Shaping a nanobody against a Snodgrassella alvi peptidase-domain protein

How do you cover a patch of aromatic and aliphatic side chains displayed on beta strands? Burying such a surface is favorable, but only if the partner matches its shape and leaves nearby polar groups satisfied. Here the target is the Peptidase S24/S26A/S26B/S26C domain-containing protein of Snodgrassella alvi, and the binder is a nanobody. Every structure and binding effect below is computed, not measured.

Target sequence: MVEVSEKWARNNIGNNLKSISIITASGDSMHPTFHNGDWLFVDQTINFYEGDGIYVFASAIGLKVKRLQRALNGDLWVVSDNKAYTIDVIPKSELDTIKICGKVVATLRLERI

Starting nanobody: QVQLVESGGGLVQAGASLRLSCAASGSIDSSRILVMGWYRQAPGKQRELVAAIISESGETNYADSVKGRFTISRDRAKNMVYLQMNSLKPEDTAVYYCNFIIFAGGKITQSWGQGTQVTVSS

In silico complex, binder last:
Amino acid sequence: MVEVSEKWARNNIGNNLKSISIITASGDSMHPTFHNGDWLFVDQTINFYEGDGIYVFASAIGLKVKRLQRALNGDLWVVSDNKAYTIDVIPKSELDTIKICGKVVATLRLERI
Amino acid sequence: QVQLVESGGGLVQAGASLRLSCAASGSIDSSRILVMGWYRQAPGKQRELVAAIISESGETNYADSVKGRFTISRDRAKNMVYLQMNSLKPEDTAVYYCNFIIFAGGKITQSWGQGTQVTVSS
Repeated sequence: MVEVSEKWARNNIGNNLKSISIITASGDSMHPTFHNGDWLFVDQTINFYEGDGIYVFASAIGLKVKRLQRALNGDLWVVSDNKAYTIDVIPKSELDTIKICGKVVATLRLERI
Repeated sequence: QVQLVESGGGLVQAGASLRLSCAASGSIDSSRILVMGWYRQAPGKQRELVAAIISESGETNYADSVKGRFTISRDRAKNMVYLQMNSLKPEDTAVYYCNFIIFAGGKITQSWGQGTQVTVSS
């Protein structure tokens, strides 16, 4: 049983084998990192902050896809890669107001518009 | 490593149709294939996306230049992707490459075919 391939075992364990979701990017806030209409590959098993990266998270106003960075004082910076947008800061005392849903691990550019 | 083999290219006259096929060789679980696609590269130009399909959902996307003329489809059980190319134009002349995006070993990787030539004469 242990000699069943890790590939087969991972394919039959739902959390690991169906952890990647594909979502369509909307808007221009992460330009040039990705563009409106791009497919984003999201690893849903990474539902916690694990360092600088692009995350899907739930907030009071809905799902967001942004760069998250943790400051030395513990605050969480919510960064749009498009510099026309401002950085939002979530104080360390308010981190439970968001829920990380996954981490963007790859993108595919499908639209040139 | 997954090896991809394209077939179906050739020389045709403008207005004709061709159907490209791409098969994965080797033992790969279909559930690990995330996206299948076709790219093309004409001499002196950069490789460009032609069409892509999400393996699980069947959602597709096409380059504007081929919308309405080309159709991507897949057979998940056989790990195959197809490109039906109708109303071919001389500007469709290129080497066409199959591409699979695969989740394996905890990461996303790409596999590419060696390419098949499509030549459309006027």

Numbering runs sequentially along each chain, not by an antibody scheme, and CDR1 to CDR3 are the nanobody's variable loops. Each mutant carries swaps made in the running best, initially the starting nanobody, and they are carried forward only if it does better.

Problem: Binder Arg32 in CDR1 lies near the like-charged target Arg10, and binder Asn61 in CDR2 rests against target Trp39 and Leu110. What does p.Arg32Glu + p.Asn61Tyr do?

Solution: It is predicted to weaken binding greatly, and no reliable complex emerges. Reversing the charge looks sensible, but tyrosine may be too bulky for its place; the two effects cannot be separated.

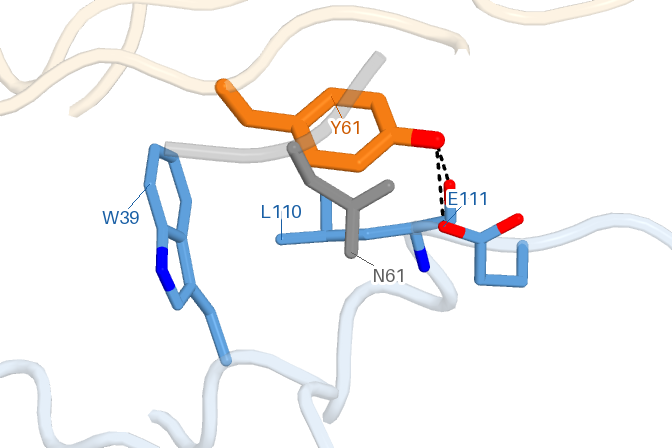
The p.Asn61Tyr swap, with the old side chain gray, the new one orange, and target Trp39, Leu110 and Glu111 blue. Only one of the repeated predictions is pictured each time, with dashes for its possible hydrogen bonds; the description keeps to bonds found in a majority of the models.

Problem: Binder Glu59 in CDR2 lies against target Trp39 and hydrogen-bonds to it, while binder Ser27 and Gly106 make no lasting contact. How does p.Ser27Asn + p.Glu59Asp + p.Gly106Ala fare?

Solution: This mutant underperforms badly in silico and cannot be placed with confidence. The shorter aspartate may reach the tryptophan poorly, or losing glycine may strain CDR3.

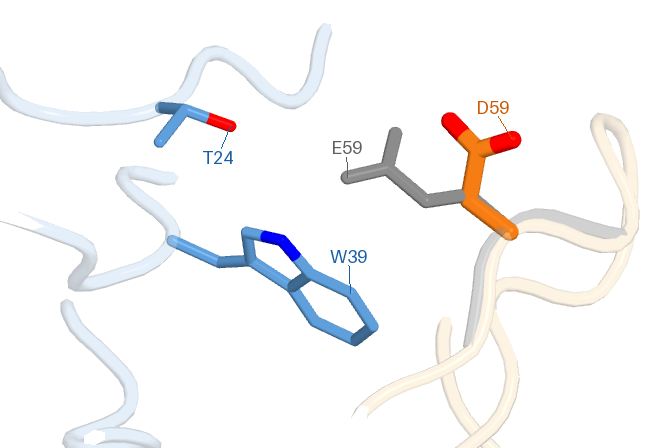
The p.Glu59Asp swap, overlaid on the earlier pose, with target Thr24 and Trp39.

Problem: Binder Ile108 in CDR3 touches target Phe41, Val105 and Ala106; binder Asp29 in CDR1 has no steady partner. What follows from p.Asp29Glu + p.Ile108Leu?

Solution: Predicted binding is about unchanged, so the running best stays. The nanobody shifts, its new leucine keeps only target Phe41, and binder Ile101 leaves target Leu108. The contacts do not explain why these losses cost so little.

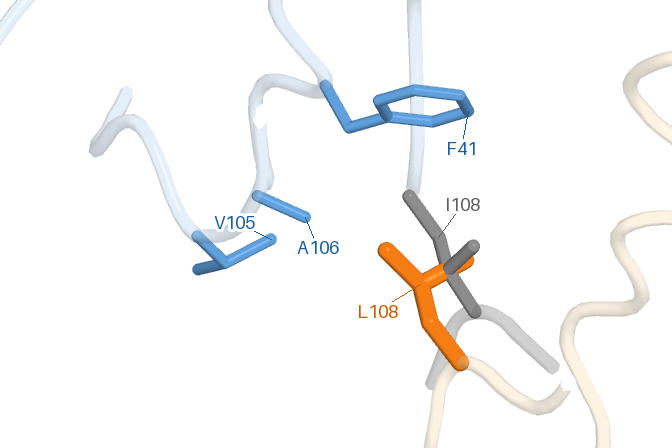
The p.Ile108Leu swap beside target Phe41, Val105 and Ala106.

Problem: Binder Leu34 in CDR1 sits on target Ile20 and Phe41, and binder Glu59 on target Trp39. What would you expect of p.Leu34Trp + p.Glu59Val?

Solution: The pair is predicted to impair binding severely, leaving no dependable pose. Tryptophan may overfill the leucine's space, while valine lacks glutamate's reach.

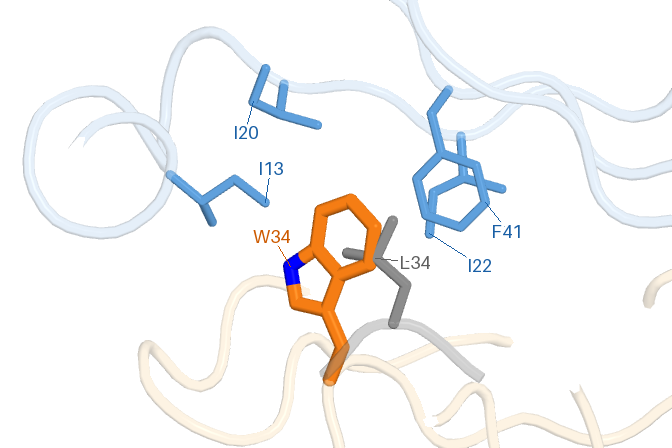
The p.Leu34Trp swap among target Ile13, Ile20, Ile22 and Phe41.

Problem: Binder Phe103 in CDR3 contacts target Ile20, binder Ile53 in CDR2 grazes target Trp39, and binder Ile28 has no regular contact. What comes of p.Ile28Ala + p.Ile53Asn + p.Phe103Asn?

Solution: In silico it underperforms by a wide margin, with no convincing complex. Every swap removes hydrophobic surface, which could cost both interface packing and support for the loops.

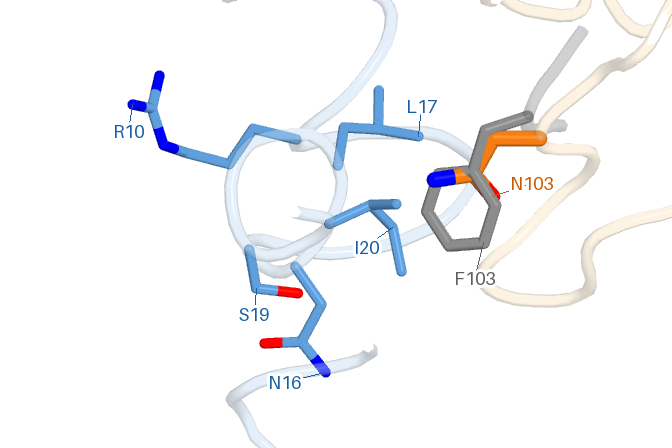
The p.Phe103Asn swap near target Leu17, Ser19 and Ile20.

Problem: With binder Asp29 unengaged and binder Leu34 against target Ile20 and Phe41, how does p.Asp29Asn + p.Leu34Phe compare?

Solution: It is predicted to weaken binding sharply, and its placement is uncertain. Phenylalanine is hydrophobic like leucine, so the trouble may be the size and flatness of its ring.

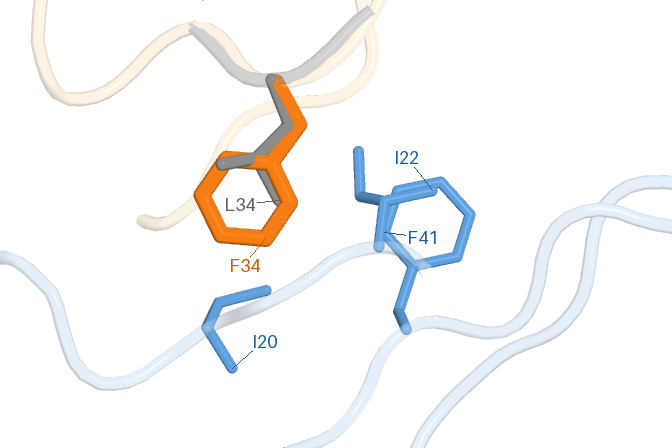
The p.Leu34Phe swap, overlaid on the earlier pose, with target Ile20, Ile22 and Phe41.

Problem: Neither binder Ser30 in CDR1 nor binder Gln110 in CDR3 touches the target consistently. What does p.Ser30Lys + p.Gln110Glu do?

Solution: It is predicted to improve binding and becomes the running best. In a shifted pose, binder Glu110 lies against target Met1 and Val2, binder Lys30 brushes target Leu17, and binder Arg32 gains a hydrogen bond to the backbone of target Ile20. Engaging the target's N-terminal segment plausibly helps, though neither swap can be credited alone.

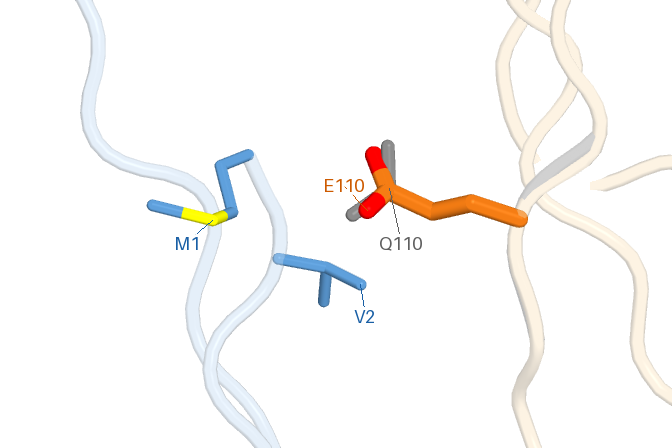
The p.Gln110Glu swap by target Met1 and Val2, with the old binder overlaid on the new pose.

Problem: Binder Ser55 and Ser57 in CDR2 have no stable target partners. How does p.Ser55Thr + p.Ser57Asn fare?

Solution: This mutant outperforms the running best in silico and replaces it. The new side chains still make no steady contact, yet binder Ile101, Phe103 and Ile108 now reach target Val2, Trp8 and Val4, respectively. The effect seems indirect, perhaps through loop shape.

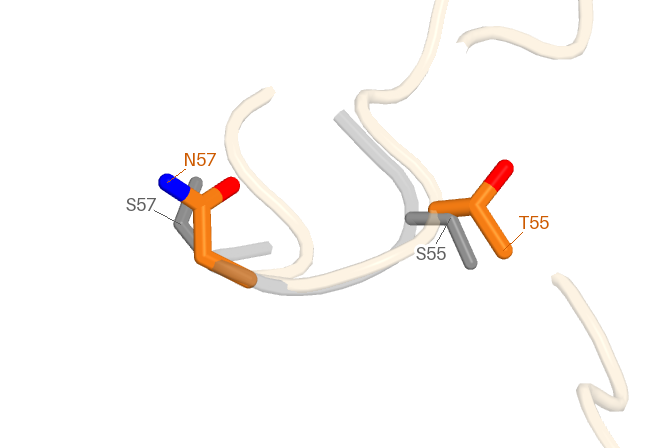
The p.Ser55Thr + p.Ser57Asn swaps, with no target residue close enough to draw.

Problem: Binder Val35 in CDR1 meets target Trp39 and Phe41, and binder Gly106 skims target Trp8, Ala9 and Arg10. Binder Glu110 touches target Met1 and Val2, hydrogen-bonding to the latter's backbone. What about p.Val35Tyr + p.Gly106Val + p.Glu110Ile?

Solution: The combination is predicted to impair binding greatly, and no trustworthy pose remains. Tyrosine and valine may crowd close quarters, and an isoleucine side chain cannot hydrogen-bond.

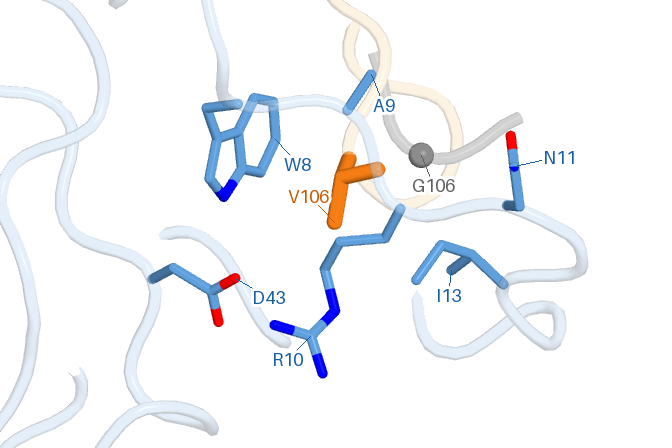
The p.Gly106Val swap, overlaid on the earlier pose, near target Trp8, Ala9 and Arg10.

Problem: Binder Ile54 in CDR2 covers target Ile22 and Trp39, while binder Glu110 engages target Met1 and Val2. What follows from p.Ile54Met + p.Glu110Leu?

Solution: It underperforms heavily in silico. Methionine keeps the isoleucine's partners, but the leucine has no lasting contact, and binder Ile101, Phe103 and Ile108 lose target Val2, Trp8 and Val4. This suggests that glutamate helps hold the target's N-terminal region against CDR3.

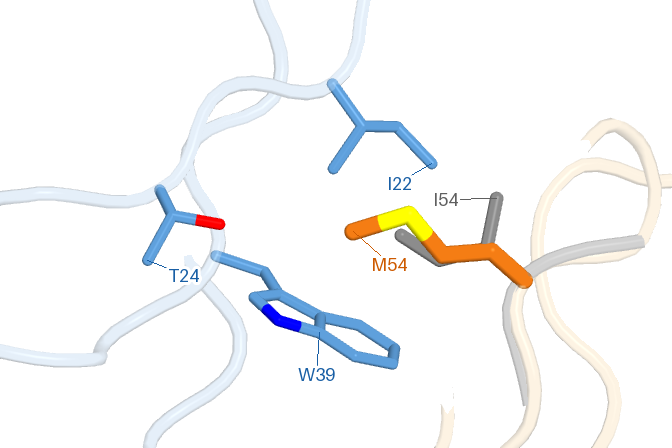
The p.Ile54Met swap by target Ile22, Thr24 and Trp39, with the old binder overlaid on the new pose.

Problem: Binder Arg32 rests on target Leu17 and hydrogen-bonds to the backbone there and at target Ile20. Binder Glu59 lies on target Trp39, hydrogen-bonding to it and to target Thr24. What would p.Arg32Ile + p.Glu59Lys do?

Solution: It is predicted to weaken binding drastically, with no well-defined complex. Isoleucine cannot donate arginine's side-chain hydrogen bonds, and lysine reverses a charge at the interface; either could be responsible.

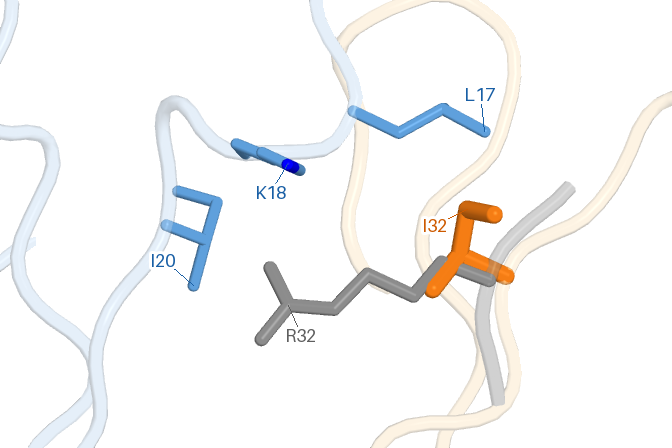
The p.Arg32Ile swap, overlaid on the earlier pose, with target Leu17, Lys18 and Ile20.

Problem: Binder Ala52 in CDR2 touches target Trp39, while binder Asp29 and Thr109 lack steady contacts. How does p.Asp29Ser + p.Ala52Pro + p.Thr109Ser compare?

Solution: It is predicted to strengthen binding, and all three swaps enter the running best. Binder Pro52 touches target Leu108 as well as Trp39. Meanwhile binder Glu59 loses its hydrogen bonds to target Thr24 and Trp39, and binder Asn61 leaves that tryptophan. Proline's compact ring may add enough hydrophobic packing to outweigh these losses, though the serines could contribute.

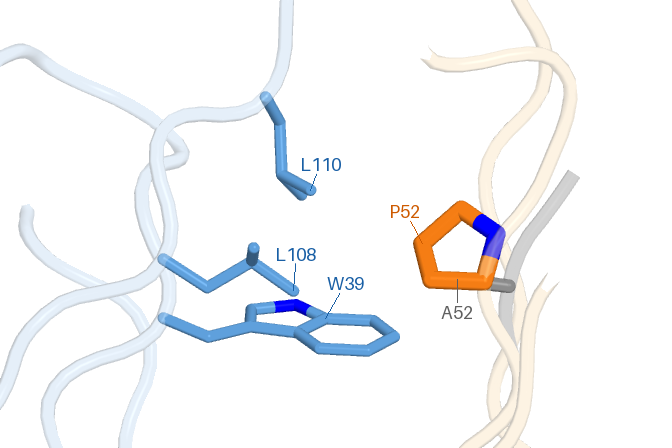
The p.Ala52Pro swap beside target Trp39, Leu108 and Leu110.

Problem: Binder Phe103 now contacts target Trp8, Leu17 and Ile20, and binder Arg32 still bonds to the target backbone. What comes of p.Arg32Leu + p.Phe103Leu?

Solution: The mutant underperforms severely in silico and finds no reliable position. Leucine offers neither arginine's hydrogen-bond donors nor phenylalanine's broad face, so the hold around target Leu17 probably loosens.

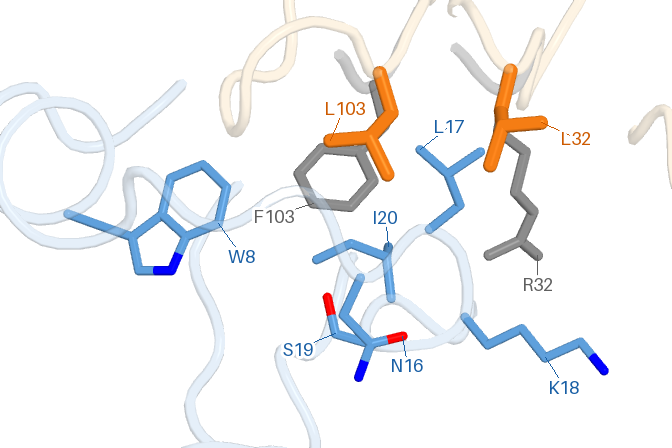
The p.Arg32Leu + p.Phe103Leu swaps, overlaid on the earlier pose, near target Trp8, Leu17 and Ile20.

Problem: Binder Arg32 reaches the backbone of target Leu17 and Ile20, and binder Val35 sits against target Trp39 and Phe41. What does p.Arg32Asn + p.Val35Ala do?

Solution: It is predicted to impair binding greatly, leaving the pose unresolved. Asparagine is polar but may be too short, and alanine may leave a gap beside the aromatic rings.

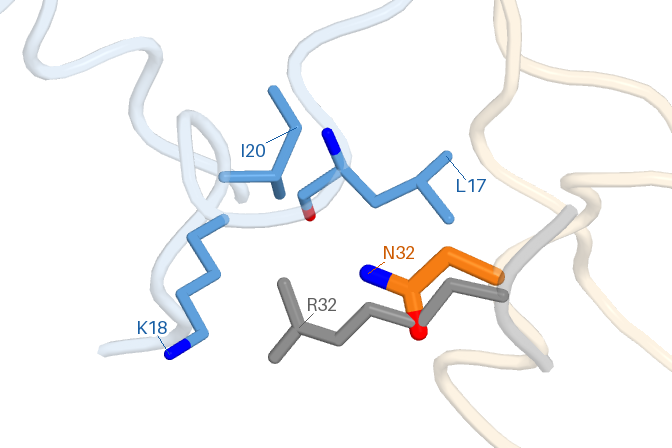
The p.Arg32Asn swap, overlaid on the earlier pose, with target Leu17, Lys18 and Ile20.

Problem: Binder Lys30 lightly brushes target Asn15 and Leu17, and binder Pro52 lies on target Trp39 and Leu108. How does p.Lys30Phe + p.Pro52Leu fare?

Solution: This pair is predicted to weaken binding substantially. Leucine keeps proline's partners, phenylalanine finds target Ile13, and binder Asn61 regains target Trp39. However, the binder's framework Tyr39 loses its packing and backbone hydrogen bond at target Met1, and binder Phe103 leaves target Leu17. Added bulk may disturb the fit farther away.

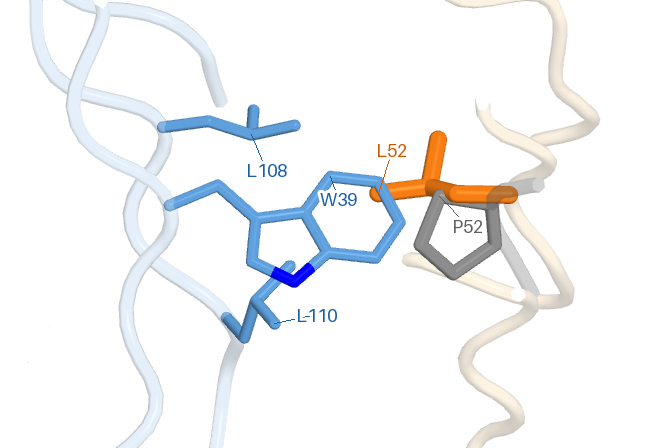
The p.Pro52Leu swap beside target Trp39, Leu108 and Leu110.

Problem: Binder Ile108 now touches target Val4, Trp8, Ile20 and Phe41, with binder Pro52 still on target Trp39 and Leu108. What would you expect of p.Pro52Leu + p.Ile108Leu?

Solution: In silico it underperforms by a large margin. Binder Leu52 keeps the local contacts, but binder Leu108 retains only target Phe41, and binder Tyr39 and Glu110 lose target Met1. Both mutants with binder Leu52 loosen that methionine, casting suspicion on the shared swap. The other swap, tolerated earlier, may also cost more in this pose.

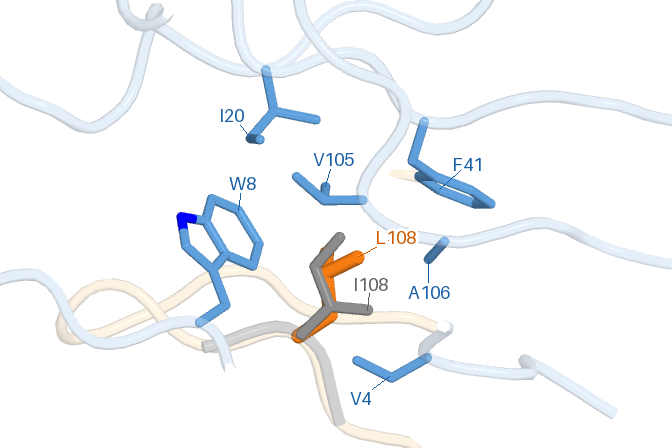
The p.Ile108Leu swap among target Val4, Trp8, Ile20 and Phe41.

Problem: Binder Leu34 contacts target Ile20 and Phe41, and binder Asn61 contacts target Leu110. What follows from p.Leu34Phe + p.Asn61Gly?

Solution: It is predicted to impair binding severely, and no credible complex forms. Every mutant with an aromatic residue at binder position 34 has fared this way, suggesting limited room, although glycine also removes a contacting side chain.

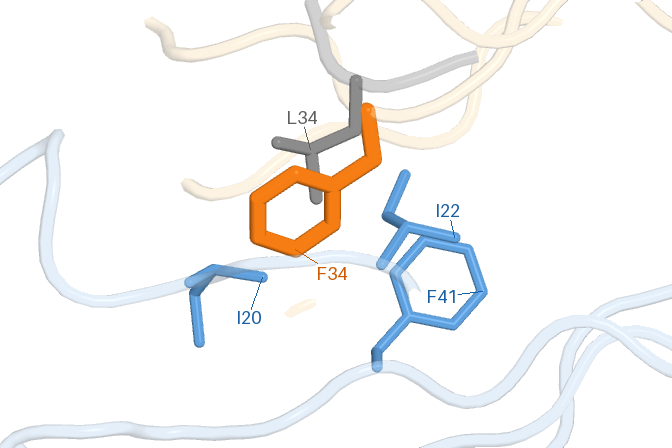
The p.Leu34Phe swap, overlaid on the earlier pose, with target Ile20, Ile22 and Phe41.

Problem: Binder Pro52 and Ile54 share target Trp39 and touch target Leu108 and Ile22, respectively; binder Ile108 meets target Val4, Trp8, Ile20 and Phe41. What about p.Pro52Thr + p.Ile54Phe + p.Ile108Val?

Solution: The mutant is predicted to weaken binding greatly and has no dependable pose. Adding polarity, enlarging one side chain and shortening another probably spoils the hydrophobic fit, but the blame cannot be divided.

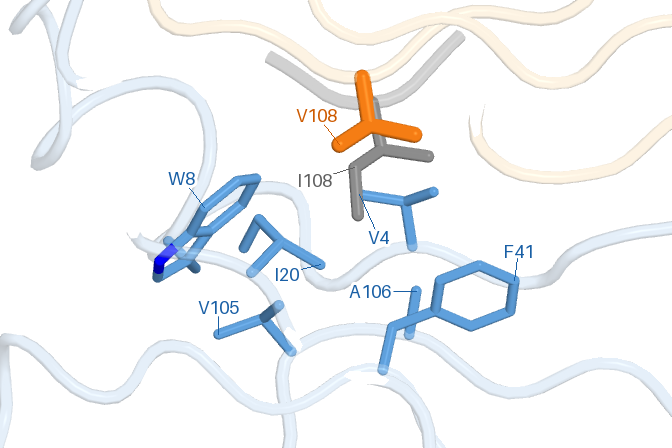
The p.Ile108Val swap, overlaid on the earlier pose, among target Val4, Trp8, Ile20 and Phe41.

The best design overall carries p.Asp29Ser + p.Ser30Lys + p.Ala52Pro + p.Ser55Thr + p.Ser57Asn + p.Thr109Ser + p.Gln110Glu. It far outperforms the starting nanobody in silico, and its interface is modelled with confidence.

Final sequence: QVQLVESGGGLVQAGASLRLSCAASGSISKSRILVMGWYRQAPGKQRELVAPIITENGETNYADSVKGRFTISRDRAKNMVYLQMNSLKPEDTAVYYCNFIIFAGGKISESWGQGTQVTVSS

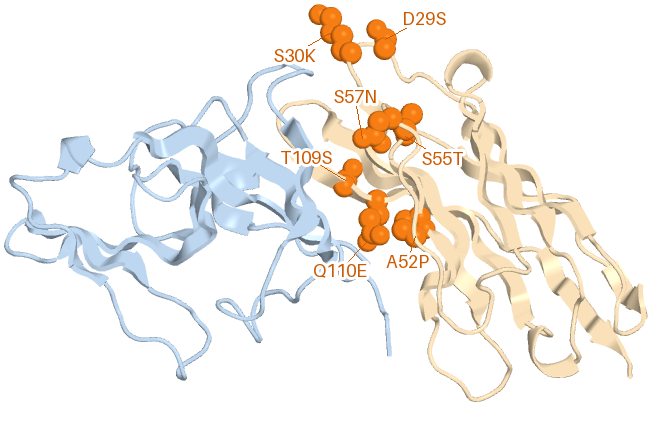
The whole final complex, with the target pale blue, the binder pale orange and side chains that differ from the start as orange spheres.

What does this target want? Since swaps always came in groups, the lessons for single positions are inferences. The predictions favor compact hydrophobic side chains over the strands: binder Leu34 on target Ile20 and Phe41, and binder Val35, Pro52 and Ile54 around target Trp39. Binder Glu59 and Asn61 border this patch at target Trp39 and Leu110. In CDR3, the branched Ile101 and Ile108 and the aromatic Phe103 bridge from the target's strands to its Val2, Val4 and Trp8.

At the edges, the predictions favor long polar side chains: binder Arg32 bonding to the backbone of target Leu17 and Ile20, and binder Glu110 against target Met1 and Val2, with the binder's framework Tyr39 and Trp112 also meeting that methionine. They argue against aromatics at binder position 34, resizing binder Val35, leucine at binder position 52, shrinking binder Phe103, and trading binder Arg32 or Glu110 for hydrophobic residues.